Designing a helical minibinder for an acyl carrier protein

How can a binder grip a surface where oily, polar and charged side chains lie close together? Covering the oily ones is favorable, but any polar group buried along with them gives up water and needs a new partner. That is the problem posed by this site on the acyl carrier protein of Nocardia cyriacigeorgica.

Target sequence: MRVAQSAPVPAHGRLAGVPEAQRGEIVLDMVRAQAAAVLGHDSGEDIRPDQRFDEIGFDSLGGVEFRNRLSKTTGVQLPSTLLFDHPTPAAVAALVLAKLAPP

Starting binder, 88 residues: MSITERFQRILDRNLERLRRARSLSSLYDVFEELYGLLKGISREERKEVEDRVIDEAMRRHPNDRKLLRVIIALIFLLHIALRRAEAQ

This is the structural model for those sequences.
């Protein structure tokens, strides 16, 4: 980790080498981007961190598609009923960040 | 036979009704049967069953979005109903 690799073969994941303090912002941006993708929006910039998913316009399948996309992107297993317990992008990002952290 | 397999069998038996449903109220007998199946297991087991059934439906019927919406909506309604029953 401490040894920097040269640029020719970056093999880093999206969070590799990112200080813990900045990982939350990256995860939140991933969550917003995946929610936007399910809705057919151009970007996640219009999806606020505290905006409830039931206000965003997900139907039942959209919520599951969001979970599938996010799970694939982050490598974290997420429940199909994710949005009932974690109803905002910030809440989902917090869950993902917690599951990525070592015990 | 596992709870997940029993859940899937109930869905399979009613598959054409699920495809043609215009509202969940027309599926009340299916809902009642599934509710009875899940009522007797723990919340942790229910979450696993819900996930496995949804994932299997997505795998079996990847292009049947109407069917998937109905199956997922039933599972979400079951989830809410069982959570509310536990809170009482």
């Amino acid at each position: 980790m401490r040894v920097a690799q040269s640029a020719p073969v970056p093999a880093h994941g999206r969070l590799a080498g990112v200080p813990e303090a900045q990982r939350g912002e990256i995860v939140l941006d991933m969550v917003r981007a995946q929610a936007a993708a399910v809705l057919g929006h151009d970007s996640g910039e219009d999806i606020r961190p505290d905006q409830r998913f039931d206000e965003i316009g997900f139907d039942s399948l959209g919520g599951v598609e969001f979970r599938n996309r996010l799970s694939k992107t982050t490598g974290v297993q997420l429940p199909s009923t994710l949005l009932f317990d974690h109803p905002t992008p910030a809440a989902v990002a917090a869950l993902v960040l917690a599951k990525l952290a070592p015990p | 036979m596992s709870i997940t397999e029993r859940f899937q069998r109930i869905l399979d038996r009613n598959l054409e009704r699920l495809r043609r449903a215009r509202s969940l109220s027309s599926l009340y007998d299916v809902f009642e049967e599934l509710y009875g199946l899940l009522k007797g297991i723990s919340r942790e087991e229910r979450k696993e069953v819900e996930d496995r059934v949804i994932d299997e439906a997505m795998r079996r019927h990847p292009n049947d979005r109407k069917l998937l919406r109905v199956i997922i909506a039933l599972i979400f309604l079951l989830h809410i109903a069982l959570r509310r029953a536990e809170a009482q």

The binder meets the target with its third and fourth helices. All structures and effects on binding here come from a prediction model, so they are presumably fair guesses, but none is a measurement. Each trial mutates the reference, meaning the best binder so far, which at first is the starting design.

1. What comes of Met58Tyr + Leu68Ser + Phe76His + His79Phe? Predicted binding is much weaker, and the model cannot place the binder reliably. In the reference, Met58 on helix 3 covers target Val64, while on helix 4 Leu68 meets target Leu61, and Phe76 and His79 lie against target Thr81 and Phe84. Polar replacements at 68 and 76 may cover the oily groups poorly, though no mutation is tested alone.

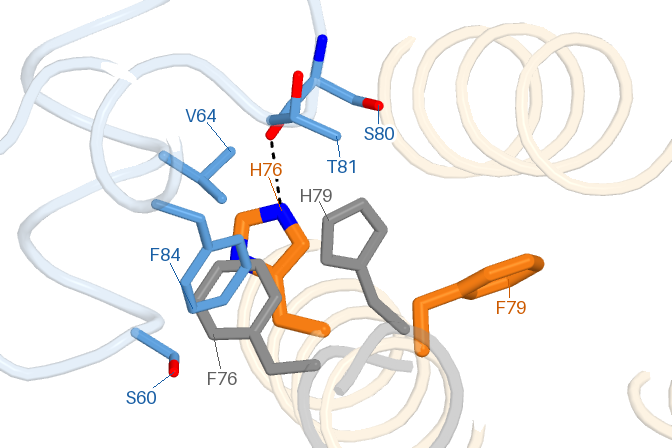
Phe76His and His79Phe near target Thr81 and Phe84, with old side chains gray, new ones orange and target residues blue. These views use one predicted model apiece and draw its polar contacts as dashes; a bond that most other predictions lack is treated as absent in the text.

2. How does Lys47Val + Asp51Glu + Ile72Pro fare? It binds far more weakly in the prediction, with no trustworthy arrangement of the complex. Valine cannot keep the salt bridge from Lys47 to target Asp85, and glutamate lengthens a side chain that hydrogen-bonds to target Ser80. Proline probably distorts helix 4 just where Ile72 rests on target Ser60, Leu61 and Val64.

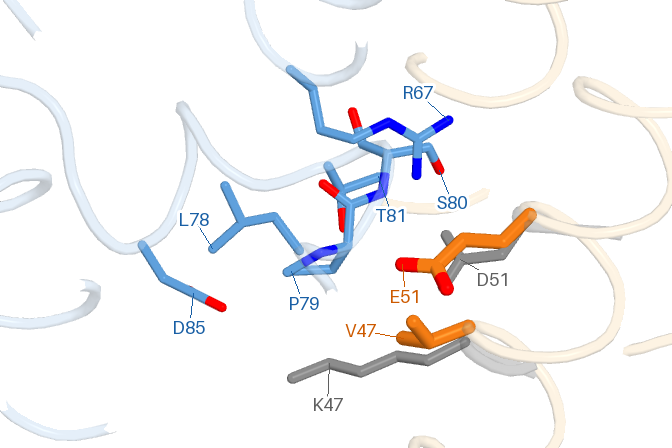
Asp51Glu and Lys47Val, laid onto the reference pose, near target Ser80 and Asp85.

3. What does Arg65Met + Leu68Gly + Ile72Thr + Phe76His do to helix 4? Predicted binding falls sharply, leaving the binder's position uncertain. Its Arg65, Leu68 and Ile72 normally surround target Leu61, and glycine and threonine offer less hydrocarbon for that job. Methionine also lacks the charge that pairs Arg65 with target Glu65, while histidine makes the ring facing target Phe84 more polar.

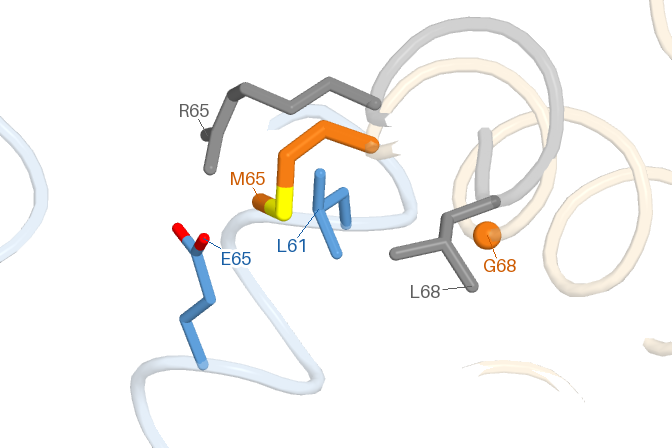
Arg65Met and Leu68Gly, laid onto the reference pose, beside target Leu61 and Glu65.

4. What follows from Asp51Asn + Leu68Ile + Arg69Glu? The model expects much weaker binding and settles on no dependable pose. Arg69 on helix 4 forms a salt bridge with target Asp59, so glutamate there would plausibly turn attraction into repulsion. The other mutations are subtler, removing a charge beside target Ser80 and moving a side-chain branch beside target Leu61.

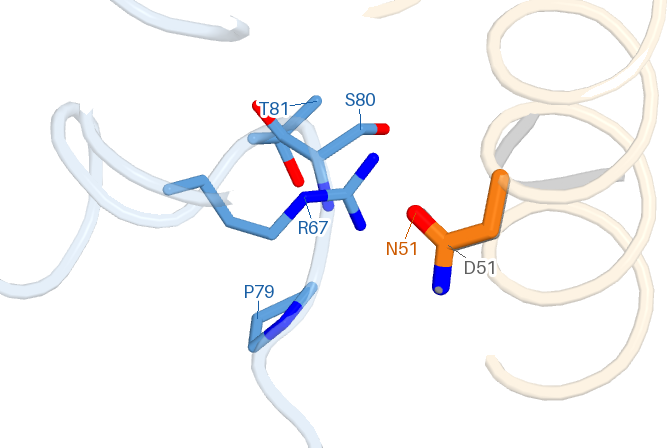
Asp51Asn, laid onto the reference pose, near target Arg67, Pro79, Ser80 and Thr81.

5. Where does Ile54Val + Leu68Phe + Arg69Gly lead? To far weaker predicted binding, without a credible docking. Valine shortens the helix 3 side chain that reaches target Val64 and Ser80, and phenylalanine brings a bulky ring to target Leu61. Glycine removes the charge facing target Asp59 and may also loosen helix 4.

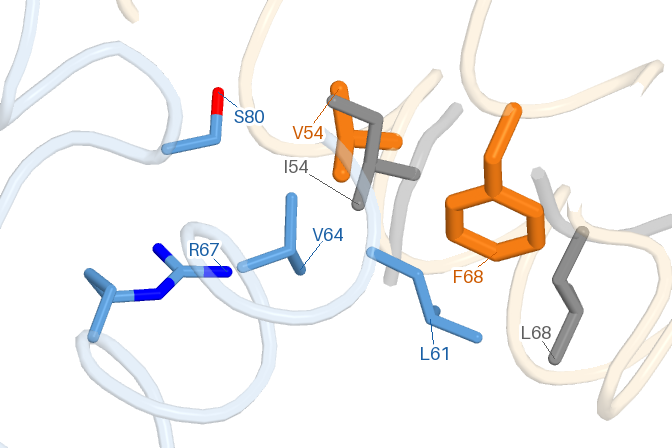
Ile54Val and Leu68Phe near target Leu61, Val64 and Ser80.

6. What is the effect of Glu50Tyr + His61Tyr + Phe76Met? Predicted binding is stronger, and this design becomes the reference. On helix 3, Glu50 only grazed target Ser80 and Thr81, whereas tyrosine lays its broad side chain against Thr81. Met76 keeps Thr81 but gives up phenylalanine's contacts with target Ser60 and Phe84. The binder's His79 now hydrogen-bonds to target Asp85, while its Ile54 leaves target Ser80. The new packing and hydrogen bond may outweigh the losses. Binder Tyr61, in a loop, makes no lasting contact.

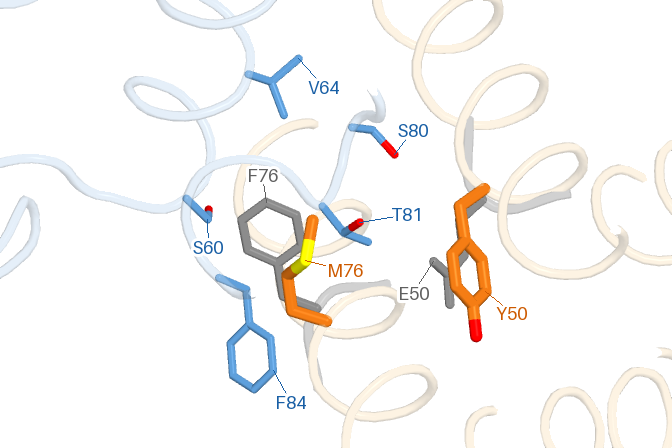
Phe76Met and Glu50Tyr near target Ser80, Thr81 and Phe84.

7. What happens with Arg52Ala + Ala57His + Met76Leu + Ile80Leu? Binding is predicted to be stronger, so all four mutations are carried into a new reference. Leu76 touches both target Thr81 and Phe84, where methionine reached only Thr81, and Leu80 preserves isoleucine's contact with Phe84. Leucine suits a helix and packs well against aromatic rings, which could explain the gain. Positions 52 and 57 on helix 3 have no steady target contact before or after, but indirect effects remain possible.

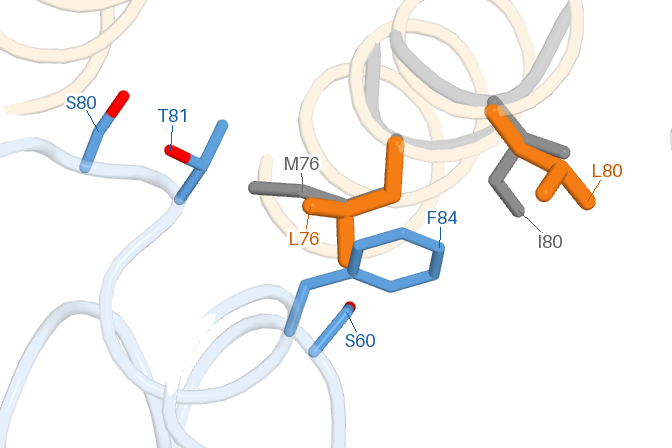
Met76Leu and Ile80Leu near target Thr81 and Phe84.

8. How does the binder respond to Tyr28Ser + Ile41Val + His57Val + Glu86Asp? Predicted binding is about the same, and the reference stays. These positions, in helix 2, a loop, helix 3 and helix 4 respectively, do not engage the target with either side chain. Binder Asp51 stops packing against target Pro79, at no evident cost.

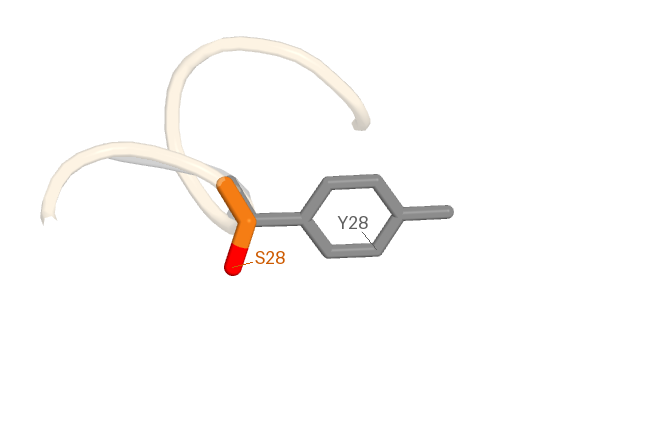
Tyr28Ser, with no target residue close enough to draw.

9. What about Ile72Tyr + Ala73Val + His79Ser + Arg83Leu? Much weaker binding is predicted, and no convincing complex emerges. Tyrosine may crowd the space Ile72 fills among target Ser60, Leu61 and Val64, with valine adding bulk next door. Farther along helix 4, short serine and uncharged leucine would likely forfeit the hydrogen bond and salt bridge to target Asp85.

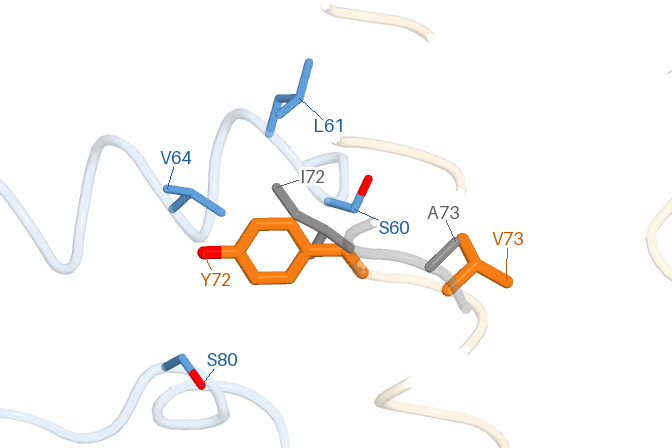
Ile72Tyr and Ala73Val near target Ser60, Leu61 and Val64.

10. What results from Tyr50Asp + Asp55Asn + Arg69Gln? The computed binding is far weaker and the pose unresolved. Binder Asp55 pairs with target Arg67, and binder Arg69 with target Asp59. Neutral amides can still hydrogen-bond, but they cannot form those salt bridges. Aspartate at 50 also takes away the ring covering target Thr81, so the cause could lie in either charge or packing.

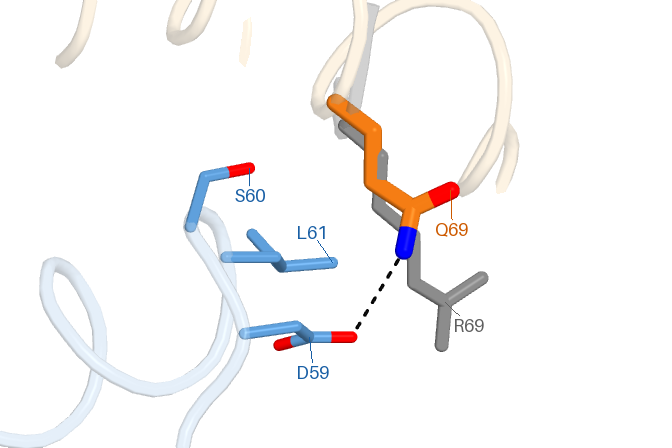
Arg69Gln beside target Asp59, Ser60 and Leu61.

11. What do Ser2Thr + Arg20Glu + Glu32Met bring? Essentially no change in predicted binding, so they are not kept. They sit in the opening loop, helix 1 and helix 2, where neither old nor new residues hold on to the target. That probably explains why even a charge reversal passes unnoticed.

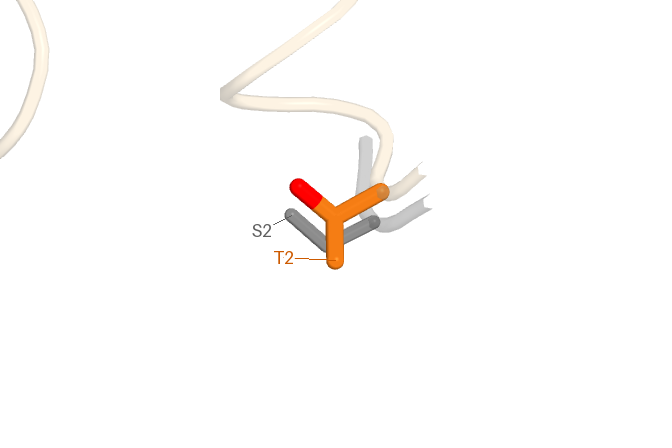
Ser2Thr, with no target residue near enough to show.

12. How does Lys47Glu + Asp51Tyr + Ile54Ala + Leu68Phe compare? Predicted binding drops steeply, and the model is unsure where the binder sits. Glutamate at 47 would face the like charge of target Asp85. Asp51 in the current reference pairs with target Arg67 and hydrogen-bonds to both the side chain and backbone of target Ser80, a network tyrosine is unlikely to reproduce. Ala54 offers less cover for target Val64, and Phe68 may crowd target Leu61.

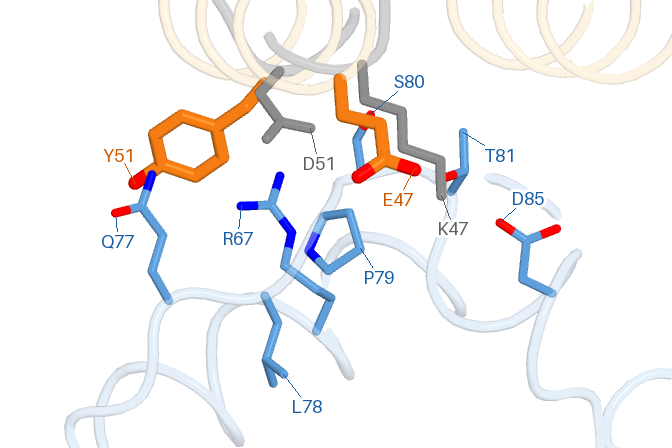
Asp51Tyr and Lys47Glu near target Arg67, Ser80 and Asp85.

13. What is the outcome of Asp51Glu + Leu68Met + Ile72Leu + Leu76Val? Predicted binding is much weaker, although each replacement stays in its chemical family. Glu51 hydrogen-bonds to target Thr81 and loses aspartate's links to target Ser80 and Arg67. Met68 only brushes target Leu61, Val76 keeps target Phe84 but loses Thr81, and Leu72 retains isoleucine's partners. Elsewhere, binder Tyr50 and Ile75 reach target Phe84, Ile54 trades target Val64 for Ser80, and Arg69 loses its backbone hydrogen bond to target Ser60. This reshuffling suggests that length and shape matter as well as chemical class.

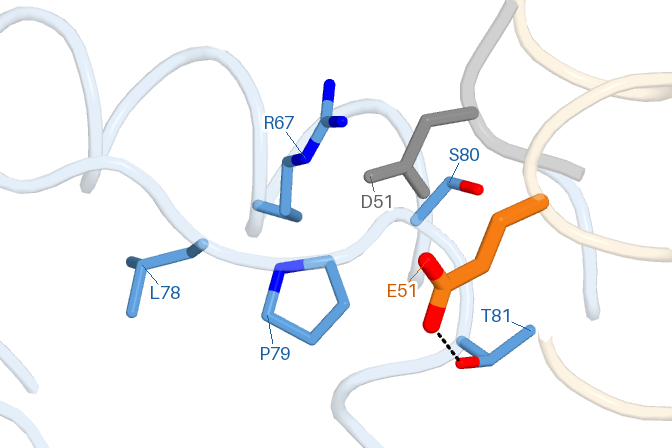
Asp51Glu near target Arg67, Pro79, Ser80 and Thr81.

14. What does Tyr50Phe + Ile54His + Leu76Ala + His79Arg yield? A design expected to bind far more weakly, with no reliable placement. Histidine brings polarity to target Val64, alanine probably leaves a gap by target Thr81 and Phe84, and phenylalanine drops a hydroxyl near Thr81. Arginine could in principle pair with target Asp85, but it may not fit where the compact His79 ring does.

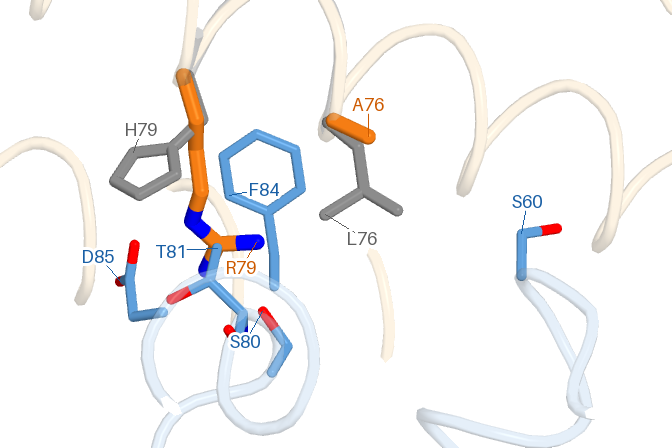
His79Arg and Leu76Ala, laid onto the reference pose, near target Thr81, Phe84 and Asp85.

15. What happens to binding with Leu76Phe + Leu77Phe + His79Tyr? It is predicted to stay roughly level, and the reference is retained. Phe76 adds target Ser60 to leucine's contacts. Tyr79, like histidine, packs against target Thr81 and Phe84 and hydrogen-bonds to target Asp85, while position 77 stays out of contact. Binder Arg83 gains a hydrogen bond to the backbone of target Phe84, but Tyr50 leaves Thr81, so gains and losses may cancel.

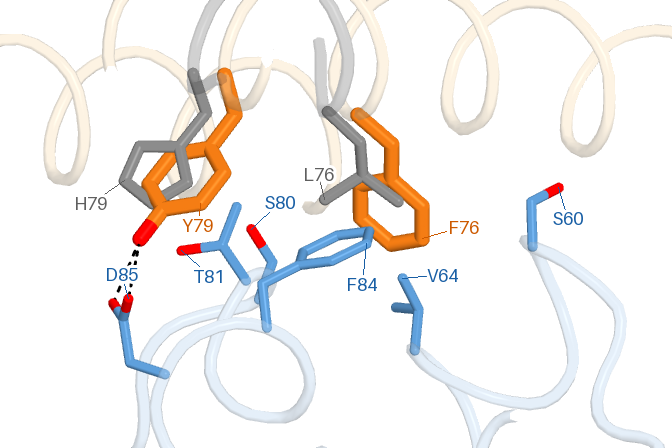
Leu76Phe and His79Tyr near target Ser60, Thr81, Phe84 and Asp85.

16. How do Arg69Tyr + Ala73Lys + Leu80Val play out? Predicted binding is far weaker. Tyr69 lies against target Asp59 and Ser60 and keeps the backbone hydrogen bond, but arginine's salt bridge and its contact with target Leu61 are gone. Lys73 reaches Ser60, which alanine hardly touched. Val80 still meets target Phe84, though binder Leu76 no longer does. The new contacts apparently cannot replace the charge pair and the hydrophobic packing.

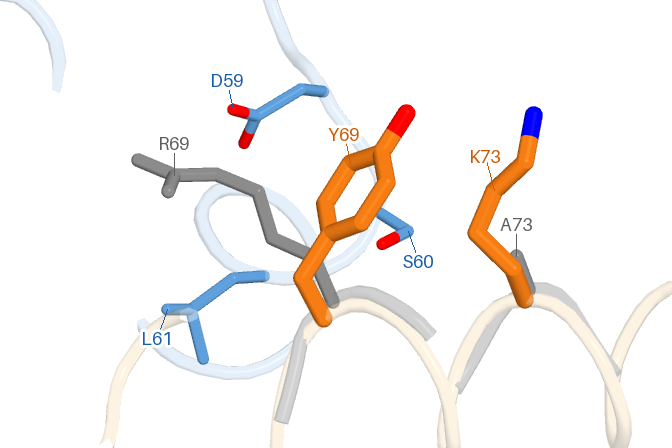
Arg69Tyr and Ala73Lys beside target Asp59, Ser60 and Leu61.

17. What comes of Met1Gln + Tyr50Phe + Ile72Ala + His79Asn? The prediction is weaker binding. Ala72 touches only target Ser60, abandoning target Leu61 and Val64, and Phe50 merely skims target Ser80 and Thr81. Asn79 keeps target Thr81 and Phe84 but loses Asp85, and binder Leu76 shifts from Phe84 to Ser60. Position 1 makes no steady contact, so thinner packing and the missing hydrogen bond are the likelier causes.

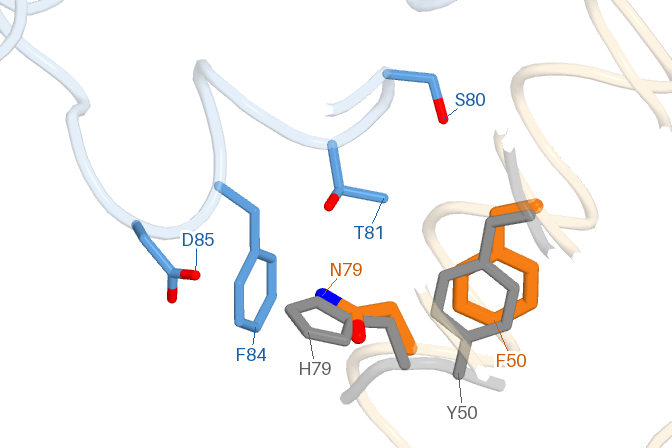
His79Asn and Tyr50Phe near target Ser80, Thr81, Phe84 and Asp85.

The best design overall is that of trial 7, which carries Glu50Tyr + Arg52Ala + Ala57His + His61Tyr + Phe76Leu + Ile80Leu relative to the start. Its predicted binding is much stronger than the starting design's, and its interface is modelled with confidence.

Final binder: MSITERFQRILDRNLERLRRARSLSSLYDVFEELYGLLKGISREERKEVYDAVIDEHMRRYPNDRKLLRVIIALILLLHLALRRAEAQ

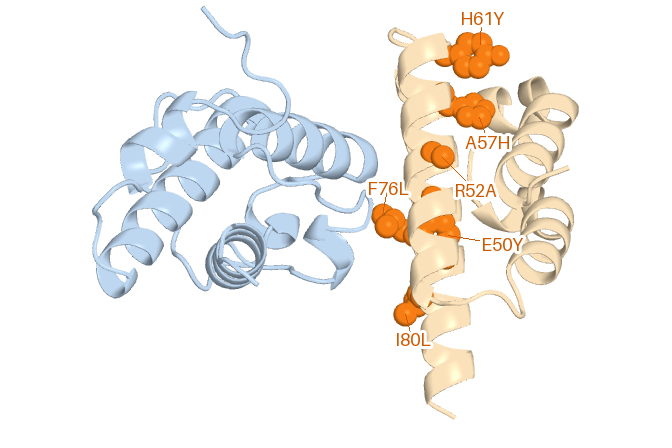
The whole final complex, with the target pale blue, the binder pale orange and side chains that differ from the start as orange spheres.

What, then, does this target want? Since every trial combines mutations, the lessons for single positions are inferences. The predictions favor hydrophobic cover for two patches: binder Ile54, Met58, Leu68 and Ile72 over target Leu61 and Val64, and binder Tyr50, Leu76 and Leu80 over target Thr81 and Phe84. Position 79 seems to suit a ring that can also hydrogen-bond to target Asp85. Histidine serves, and tyrosine there does comparably alongside phenylalanine at 76 and 77.

Around these patches, the predictions favor matched charges: binder Arg69 for target Asp59, Arg65 for target Glu65, Lys47 and Arg83 for target Asp85, and Asp51 and Asp55 for target Arg67, with the short Asp51 also holding target Ser80. They argue against neutralizing or reversing those charges, putting small or polar residues on the hydrophobic contacts, and placing large rings at 68 or 72 or proline within helix 4.